# Fitting a helical minibinder to a histidine phosphatase

The starting design is an 83-residue minibinder whose two helices lie against a *Calidithermus* protein of the histidine phosphatase superfamily (branch 1). All structures and binding changes here come from a computer model assessing predicted interfaces, not from measurement.

Target: MAPRLLLLLWLGSVALGQGLQGPELLGELRKGGYVIYFRHAETDQSQGPLELANKDRIPADYLDCSLQRNLDARGREQALAIGRAFRELGIPVGAVLSSPYCRCRDTAELAFGRSARSDVLLGVGVTEAEMRAKLPEFRRLLSTPPAPGTNTVLVAHLGPLNYLTDRAIELEQGEAAVIRPLGERGYGLVARLEPEGWARLAAR

Starting binder: HDRADRSDREFEERFERAMRRAEQLLRDMRNLLAEFRRAASSGNPAEQQRAARRILFAQDELMEFMSDFRRQLRRHRRRRRFV

Predicted complex (target, then binder):
């Protein structure tokens, strides 16, 4: 029982990793039904020491961006360009959830005009036990089909997806994983896109 | 020749920025370890927890750096291999 079940789960994950690209991916995205996980856009890495020094002073509402590492000018342009590509290509977006960190919230708002806070998407400065405790709900976010005709957008950090996938999906800032939700069977990776890749989806 | 030279200069510039970032992270980690040692000696559990959380935060920054750096190196090797 157990060895056979584990093999099937492993094979399922591998089979779903091939994915889609170009106009084929665009066609699927236009139908909706995908979960799109973004790592926040590019940040000013020189602000790391500032955020580190202020970590225990960041309020629970996360509204004070002066205490955090934030998007730089290039990151803001990346987010705006992603949003333009989605609008121009007619990719429907339903729910937009983000980690409450400013860099994640700002990425979501610049690209899609909105965000709803999801603490499951927090993944900075957490213990391994805290991350493990979030996994069932995080997996559910990736595994749940979006509202019909839409895609769900998640904007978060490197850590949660790395932890869930055992580093199989390591996103750069602004990159996204396009994920097919499979309900109780989990999820599958369909595509991985650089920030500039969205605008190129219609190219033959 | 000019394309290869430009690619090498761009890689060297990104590499230098990465090295400065790495040096900054190492300084931060050194300071955090000193802070943790002081907190451990203080007998104050709240101070110890705060110090431990700051170390976890720095670990996340280091993880992000390493992930980004590995991808940068892989991209450079692929470019040279296909030239």
């Amino acid at each position: 029982m157990a060895p056979r079940l584990l093999l099937l789960l492993w094979l399922g994950s591998v089979a779903l990793g091939q994915g889609l690209q170009g106009p084929e991916l665009l066609g699927e995205l236009r139908k909706g039904g995908y979960v799109i996980y973004f790592r926040h856009a590019e940040t000013d890495q020189s602000q790391g020491p500032l955020e580190l020094a202020n970590k225990d002073r960041i309020p629970a509402d996360y509204l004070d961006c002066s205490l955090q590492r934030n998007l730089d000018a290039r990151g803001r342009e990346q987010a705006l360009a992603i949003g333009r590509a989605f609008r121009e290509l007619g990719i429907p977006v339903g729910a937009v959830l983000s980690s409450p960190y400013c860099r994640c919230r700002d990425t979501a708002e610049l690209a899609f005009g909105r965000s709803a806070r999801s603490d499951v998407l927090l993944g900075v400065g957490v213990t391994e036990a805290e991350m493990r405790a979030k996994l069932p709900e995080f997996r559910r976010l990736l595994s749940t089909p979006p509202a019909p005709g839409t895609n769900t957008v998640l904007v978060a950090h490197l850590g949660p997806l790395n932890y869930l996938t055992d580093r199989a999906i390591e996103l750069e800032q602004g990159e996204a994983a396009v994920i097919r939700p499979l309900g109780e069977r989990g999820y599958g990776l369909v595509a991985r896109l650089e920030p500039e890749g969205w605008a190129r989806l219609a190219a033959r | 020749h000019d394309r290869a030279d430009r690619s090498d200069r761009e890689f060297e510039e990104r590499f230098e920025r990465a090295m400065r970032r790495a040096e900054q992270l190492l300084r931060d980690m050194r300071n955090l370890l000193a802070e943790f040692r002081r907190a451990a000696s203080s007998g104050n559990p709240a101070e110890q927890q705060r110090a431990a959380r700051r170390i976890l935060f720095a670990q996340d920054e280091l993880m992000e750096f390493m992930s980004d750096f590995r991808r940068q190196l892989r991209r450079h090797r692929r470019r040279r291999r296909f030239v």

The binder's first helix touches the target between Gln45 and Leu52. Its second runs past the target's Val124–Gly125 loop and charged residues including Arg39, Arg69 and Glu172. Every replacement is made in the binder, on the best design so far: the baseline.

## Design 1

Problem: Arg54 hydrogen-bonds to the backbone of target Leu52 and Ala53, while Glu61 and Arg70 pair with target Arg69 and Glu170. What if we change arginine 54 to tyrosine, glutamate 61 to tyrosine and arginine 70 to glutamine?

Solution: Predicted affinity falls, and no reliable binding mode emerges. Removing two salt bridges may be responsible.

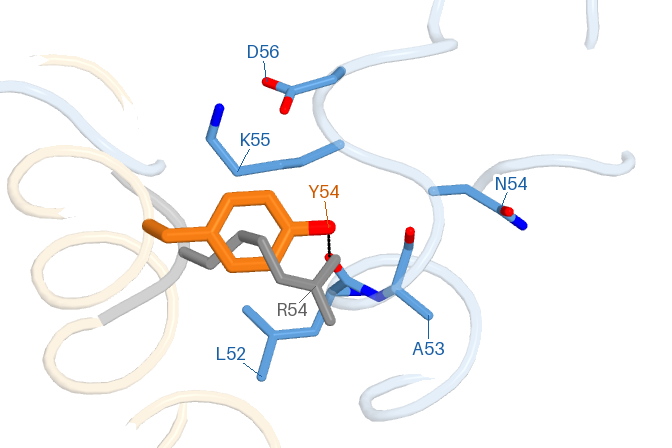
Arginine 54 (gray) to tyrosine (orange), beside target residues Leu52 through Asp56 (blue). Throughout, dashed lines are the polar contacts of just the one model drawn; only those that persist from model to model count as bonds in the text.

## Design 2

Problem: Arg21, Leu32, Arg50 and Arg71 touch target Gln45, Leu52, Asp56 and Glu172, respectively. How do arginine 21 to lysine, leucine 32 to phenylalanine, arginine 50 to tryptophan and arginine 71 to serine fare?

Solution: They score below the baseline. The binder's placement is uncertain, leaving no contacts to explain why.

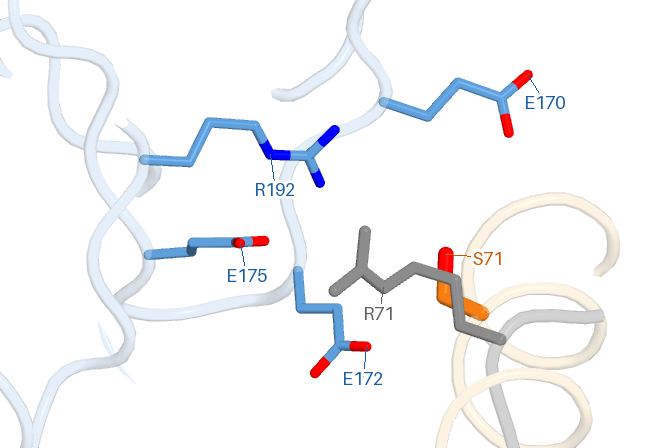
Arginine 71 to serine, near target Glu170, Glu172 and Glu175.

## Design 3

Problem: Arg21 meets target Gln45, Asp28 meets Leu52, Asp60 bonds to Gly125, and Glu64 pairs with Arg39 and Arg69. What follows from arginine 21 to leucine, aspartate 28 to isoleucine, aspartate 60 to proline and glutamate 64 to tryptophan?

Solution: The set is predicted to destabilize the complex greatly, and docking is unresolved. Proline probably disrupts the helix, while tryptophan cannot form Glu64's salt bridges.

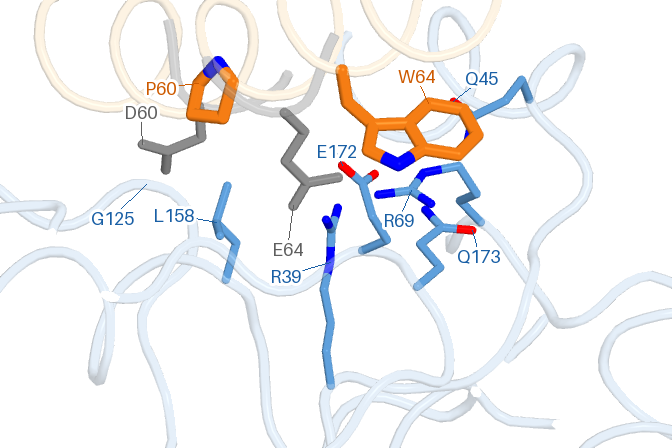
Glutamate 64 to tryptophan and aspartate 60 to proline, with target Arg39, Arg69 and Gly125.

## Design 4

Problem: Asp28 and Arg54 both rest on target Leu52, and Met63 grazes Leu158. What about aspartate 28 to glutamate, arginine 54 to glutamine and methionine 63 to phenylalanine?

Solution: These are expected to reduce affinity. Without a dependable structure, the cause stays open.

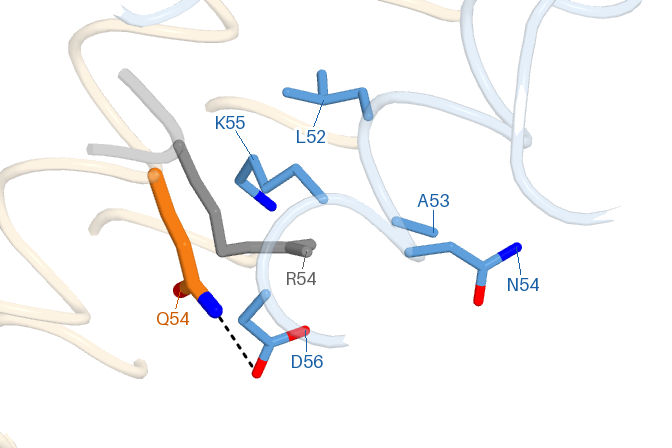
Arginine 54 to glutamine, beside target Leu52 and Ala53.

## Design 5

Problem: Arg54 holds the backbone at target Leu52, and Glu64 and Asp68 share target Arg39. What happens with arginine 54 to methionine, glutamate 64 to glutamine and aspartate 68 to tryptophan?

Solution: Predicted affinity falls steeply, and the model cannot place the binder reliably. Target Arg39 loses both acidic partners, a plausible cause.

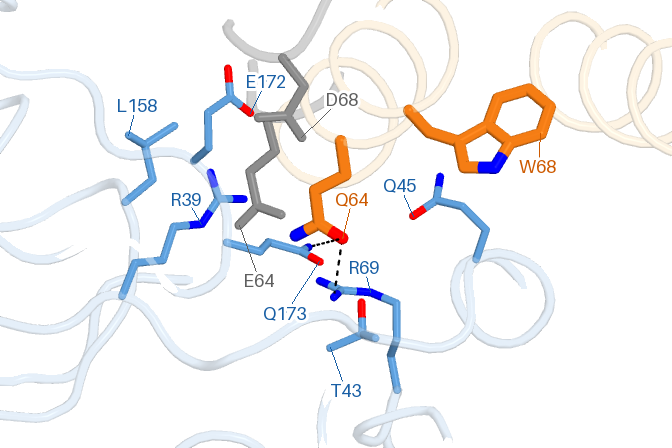
Glutamate 64 to glutamine and aspartate 68 to tryptophan, near target Arg39 and Arg69.

## Design 6

Problem: Arg21 touches target Gln45, Arg54 touches Ala53, Phe57 covers Leu52 and Val124, and Glu61 pairs with Arg69. What do arginine 21 to tyrosine, arginine 54 to glutamine, phenylalanine 57 to glutamate and glutamate 61 to arginine do?

Solution: They are predicted to be strongly deleterious, with no trustworthy docking. Likely liabilities are an acid on a hydrophobic patch and a positive charge facing target Arg69.

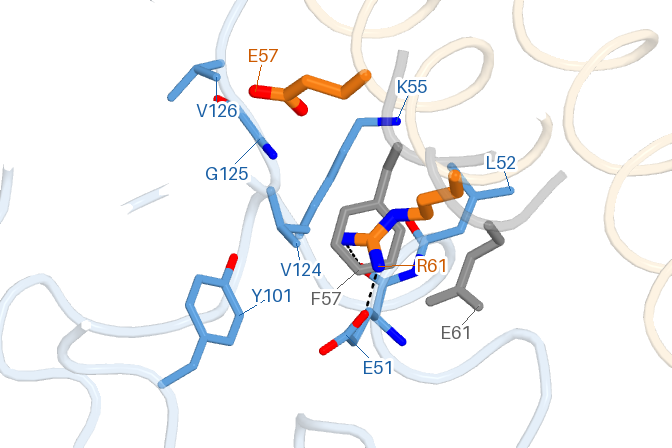
Phenylalanine 57 to glutamate and glutamate 61 to arginine, with target Glu51, Leu52 and Val124.

## Design 7

Problem: Asp28 lies on target Leu52, Arg53 binds Gly125 and Glu130, and Arg70 pairs with Glu170. What comes of aspartate 28 to tyrosine, arginine 53 to histidine and arginine 70 to glutamate?

Solution: The design scores far below the baseline and finds no clear orientation. Glu70 may repel target Glu170, though nothing isolates that effect.

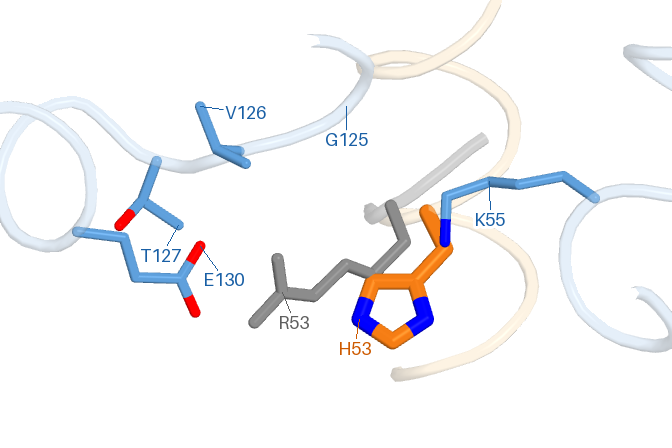
Arginine 53 to histidine, overlaid on the earlier pose near target Gly125 and Glu130.

## Design 8

Problem: Asn31 and Glu35 lack steady contacts, Arg54 binds target Leu52 and Ala53, and Arg75 pairs with Glu172. What if we change asparagine 31 to isoleucine, glutamate 35 to lysine, arginine 54 to lysine and arginine 75 to lysine?

Solution: Predicted affinity rises, and this becomes the baseline. Ile31 packs on target Leu50, Lys35 hydrogen-bonds to Asn54, and Lys75 reaches both Glu172 and Glu194. Lys54 takes over the salt bridge to target Asp56 from binder Arg50. Putting two idle positions to work probably helps.

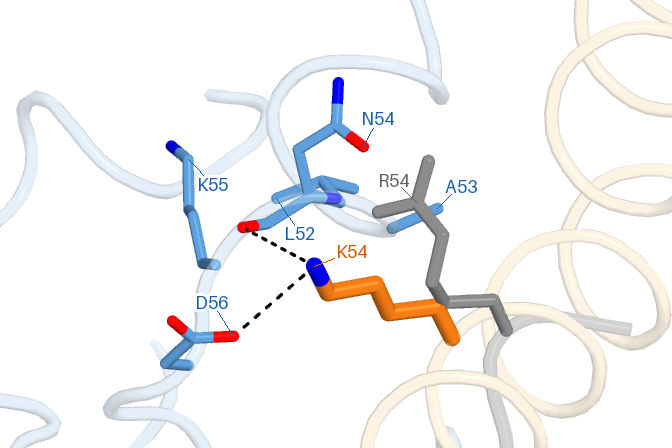
Arginine 54 to lysine, beside target Ala53 and Asp56.

## Design 9

Problem: Asp28 and Ile31 touch target Leu50, Phe57 covers Ile58 and Val124, and Lys75 pairs with Glu172 and Glu194. How do aspartate 28 to arginine, isoleucine 31 to threonine, phenylalanine 57 to tyrosine and lysine 75 to histidine compare?

Solution: They are expected to reduce affinity sharply, and the binding mode is unclear. Added polarity against hydrophobic surfaces may contribute.

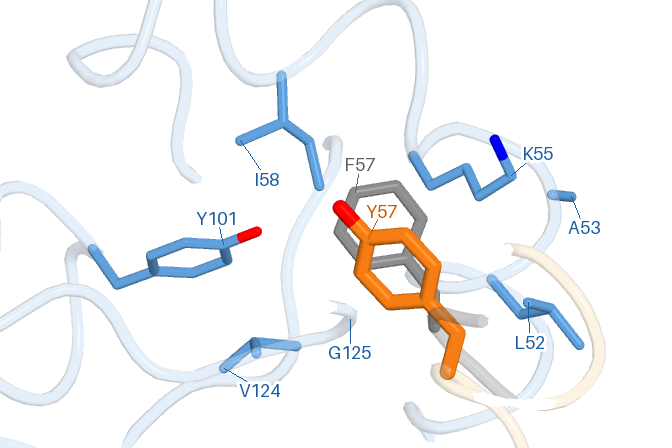
Phenylalanine 57 to tyrosine, near target Ile58, Val124 and Gly125.

## Design 10

Problem: Arg21 bonds to target Gln45, Gln24 and Asp28 touch Pro49, and Lys75 pairs with Glu172. What about arginine 21 to aspartate, glutamine 24 to arginine, aspartate 28 to alanine and lysine 75 to arginine?

Solution: This is predicted to destabilize the complex severely, with placement in doubt. Short Asp21 may fail to reach target Gln45.

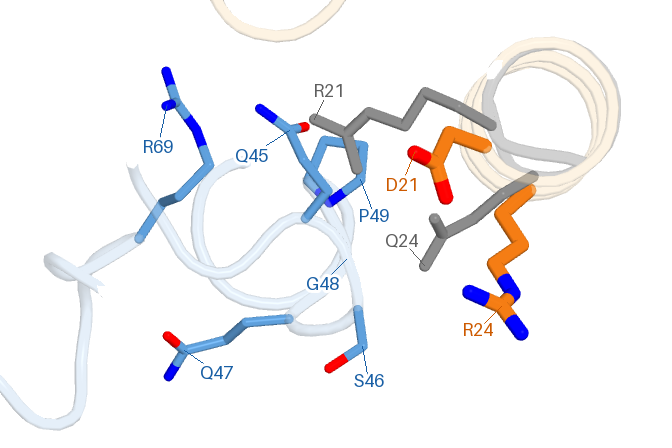
Arginine 21 to aspartate and glutamine 24 to arginine, overlaid on the earlier pose near target Gln45 and Pro49.

## Design 11

Problem: Leu32 rests on target Leu50, Glu61 and Glu64 share Arg69, and Arg70 pairs with Glu170. What follows from leucine 32 to histidine, glutamate 61 to arginine, glutamate 64 to asparagine and arginine 70 to glutamine?

Solution: Predicted affinity falls a long way, and no convincing complex appears. Stripping the acids that face target Arg69 is a likely reason.

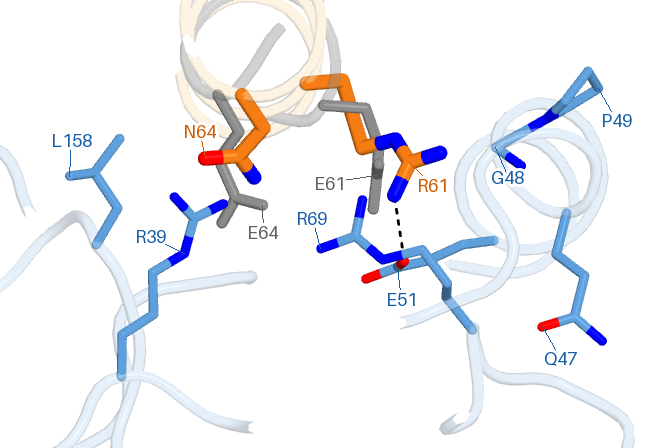
Glutamate 64 to asparagine and glutamate 61 to arginine, with target Arg39 and Arg69.

## Design 12

Problem: Leu32 touches target Leu50, Lys54 pairs with Asp56, and Arg71 pairs with Glu172 and Glu175. What do leucine 32 to tyrosine, lysine 54 to valine and arginine 71 to tyrosine do?

Solution: The trio is predicted to be highly deleterious, and its docking is unreliable. Valine lacks lysine's reach and charge and favors helices less, which may matter.

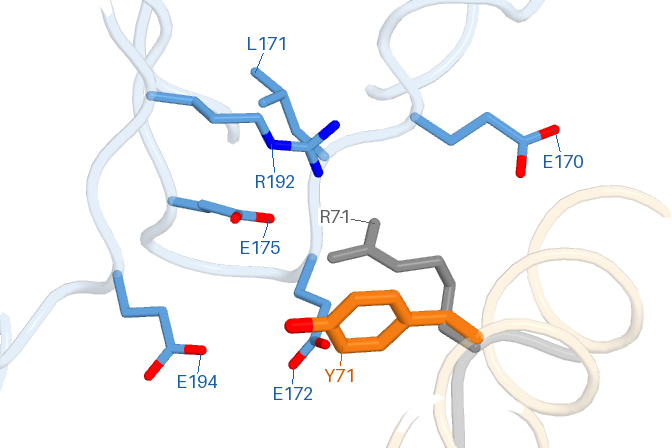
Arginine 71 to tyrosine, overlaid on the earlier pose near target Glu172 and Arg192.

## Design 13

Problem: Asp28 touches target Pro49 and Leu50, Asp60 bonds to Gly125, Met63 brushes Leu158, and Arg71 pairs with Glu172 and Glu175 close to Arg192. What comes of aspartate 28 to alanine, aspartate 60 to threonine, methionine 63 to tyrosine and arginine 71 to leucine?

Solution: The set is predicted to stabilize the complex and is carried forward. Tyr63 packs on target Leu158 and hydrogen-bonds to Asn162, Thr60 keeps the Gly125 bond, and Ala28 stays on Pro49. Leu71 makes only faint contact, giving up salt bridges but perhaps relieving repulsion from target Arg192. Tyrosine's ring and hydroxyl plausibly help, although credit cannot be divided.

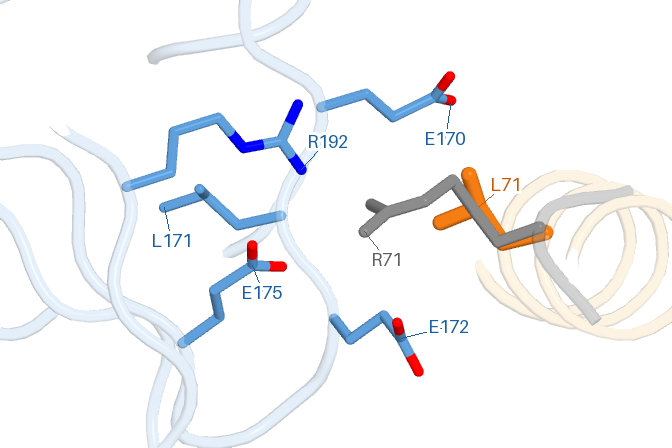
Arginine 71 to leucine, near target Glu172, Glu175 and Arg192.

## Design 14

Problem: Gln24 skims target Ser46 and Leu50, Phe57 covers Leu52, Val124 and Gly125, and Ala58 has no steady partner. How do glutamine 24 to arginine, phenylalanine 57 to isoleucine and alanine 58 to valine fare?

Solution: They are expected to enhance affinity, giving a new baseline. Arg24 packs on target Ser46 and Leu50, Ile57 keeps phenylalanine's partners, and Val58 remains unengaged. Binder Arg27 also reaches target Leu50, and Lys35 pairs with Asp56, so a closer-fitting first helix may explain the gain.

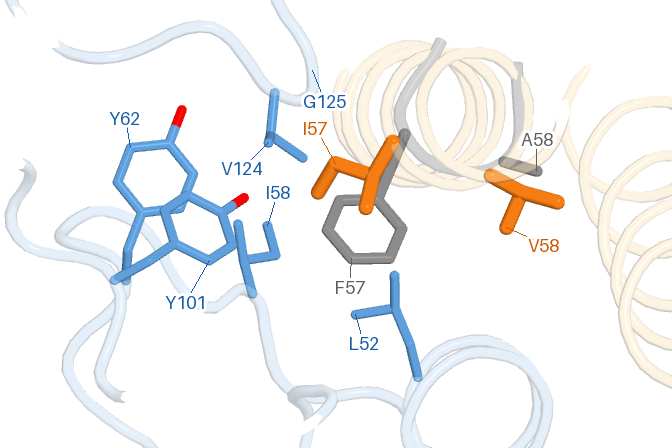
Phenylalanine 57 to isoleucine and alanine 58 to valine, with target Leu52, Val124 and Gly125.

## Design 15

Problem: Leu25 rests on target Pro49, Arg53 binds Gly125 and Glu130, and Phe82 has no lasting contact. What about leucine 25 to tyrosine, arginine 53 to leucine and phenylalanine 82 to alanine?

Solution: This scores below the baseline. Tyr25 stays on target Pro49, Leu53 trades polar bonds for packing on Ile58 and Gly125, and Ala82 stays idle. Binder Arg21 and Thr60 lose hydrogen bonds to target Gln45 and Gly125, suggesting a shifted fit.

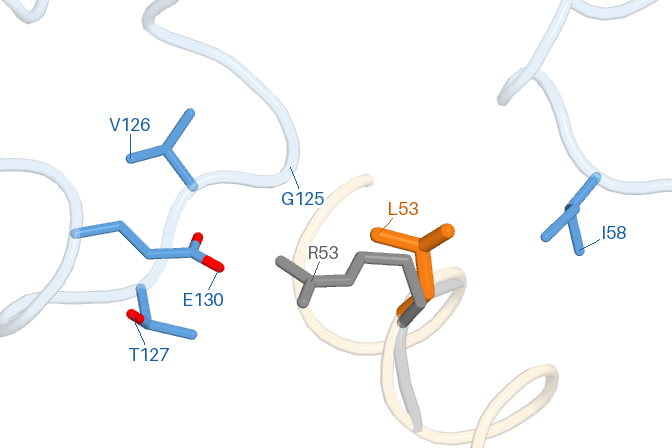
Arginine 53 to leucine, near target Ile58, Gly125 and Glu130.

## Design 16

Problem: Lys35 pairs with target Asp56, Arg53 with Glu130, Lys54 bonds to Leu52 and Lys55, and Leu56 touches Gly125. What follows from lysine 35 to isoleucine, arginine 53 to valine, lysine 54 to arginine and leucine 56 to proline?

Solution: Predicted affinity falls markedly. Arg54 picks up target Asp56, but Ile35 and Val53 make little contact, and binder Arg24 leaves target Ser46 and Leu50. Pro56 packs on target Gly125 through Thr127 yet probably strains its helix.

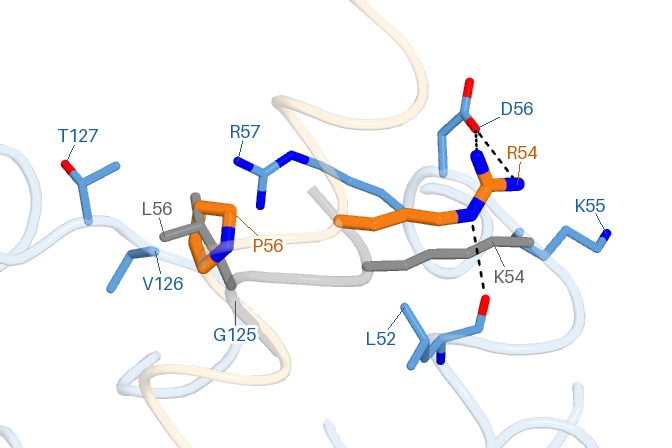
Lysine 54 to arginine and leucine 56 to proline, with target Leu52, Asp56 and Gly125.

## Design 17

Problem: Phe15 has no steady contact, Arg53 binds target Gly125 and Glu130, and Ser67 grazes Leu158 and Glu170. What do phenylalanine 15 to leucine, arginine 53 to leucine and serine 67 to valine do?

Solution: They are predicted to be neutral, so the baseline stays. Leu15 remains unengaged, Leu53 packs on target Ile58, and Val67 on Leu158 and Glu170. Either Arg53's bonds are dispensable or the new packing compensates, so Leu53 alone may not explain design 15.

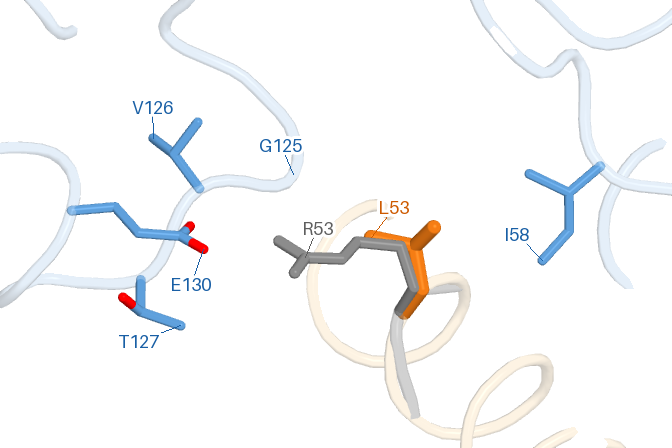
Arginine 53 to leucine, beside target Ile58 and Glu130.

## What this target wants

The best is design 14, which also carries the replacements from designs 8 and 13. It scores far above the start, with a confidently predicted interface.

Final binder: HDRADRSDREFEERFERAMRRAERLLRAMRILLAKFRRAASSGNPAEQQRAARKILIVQTELYEFMSDFRLQLRKHRRRRRFV

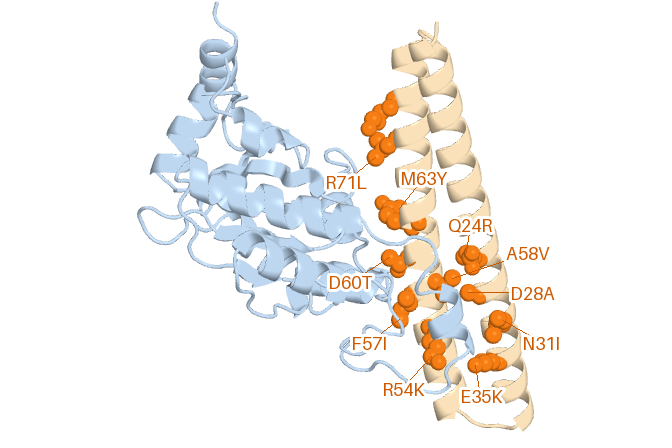
The final complex, with the target pale blue, the binder pale orange and side chains that differ from the start as orange spheres.

Replacements came in groups, so individual preferences are inferences. On the binder's first helix, the predictions favor nonpolar Leu25, Ala28, Ile31 and Leu32 against target Pro49, Leu50 and Ala53. Long side chains flank them: Arg21 bonds to target Gln45, Arg24 and Arg27 lie on Leu50, and Lys35 reaches Asp56.

On the second helix, they favor Lys54 against the backbone of target Leu52 and Lys55, hydrophobic Ile57 and hydrogen-bonding Thr60 at the Val124–Gly125 loop, and Tyr63 against Leu158 and Asn162. Acidic Glu61, Glu64 and Asp68 complement target Arg39, Arg69 and Arg103, while Lys75 pairs with Glu172. Binder positions 53 and 71 can do without arginine in some combinations.

The predictions disfavor designs that remove those three acids, put a charge at binder position 57 or introduce proline into the second helix.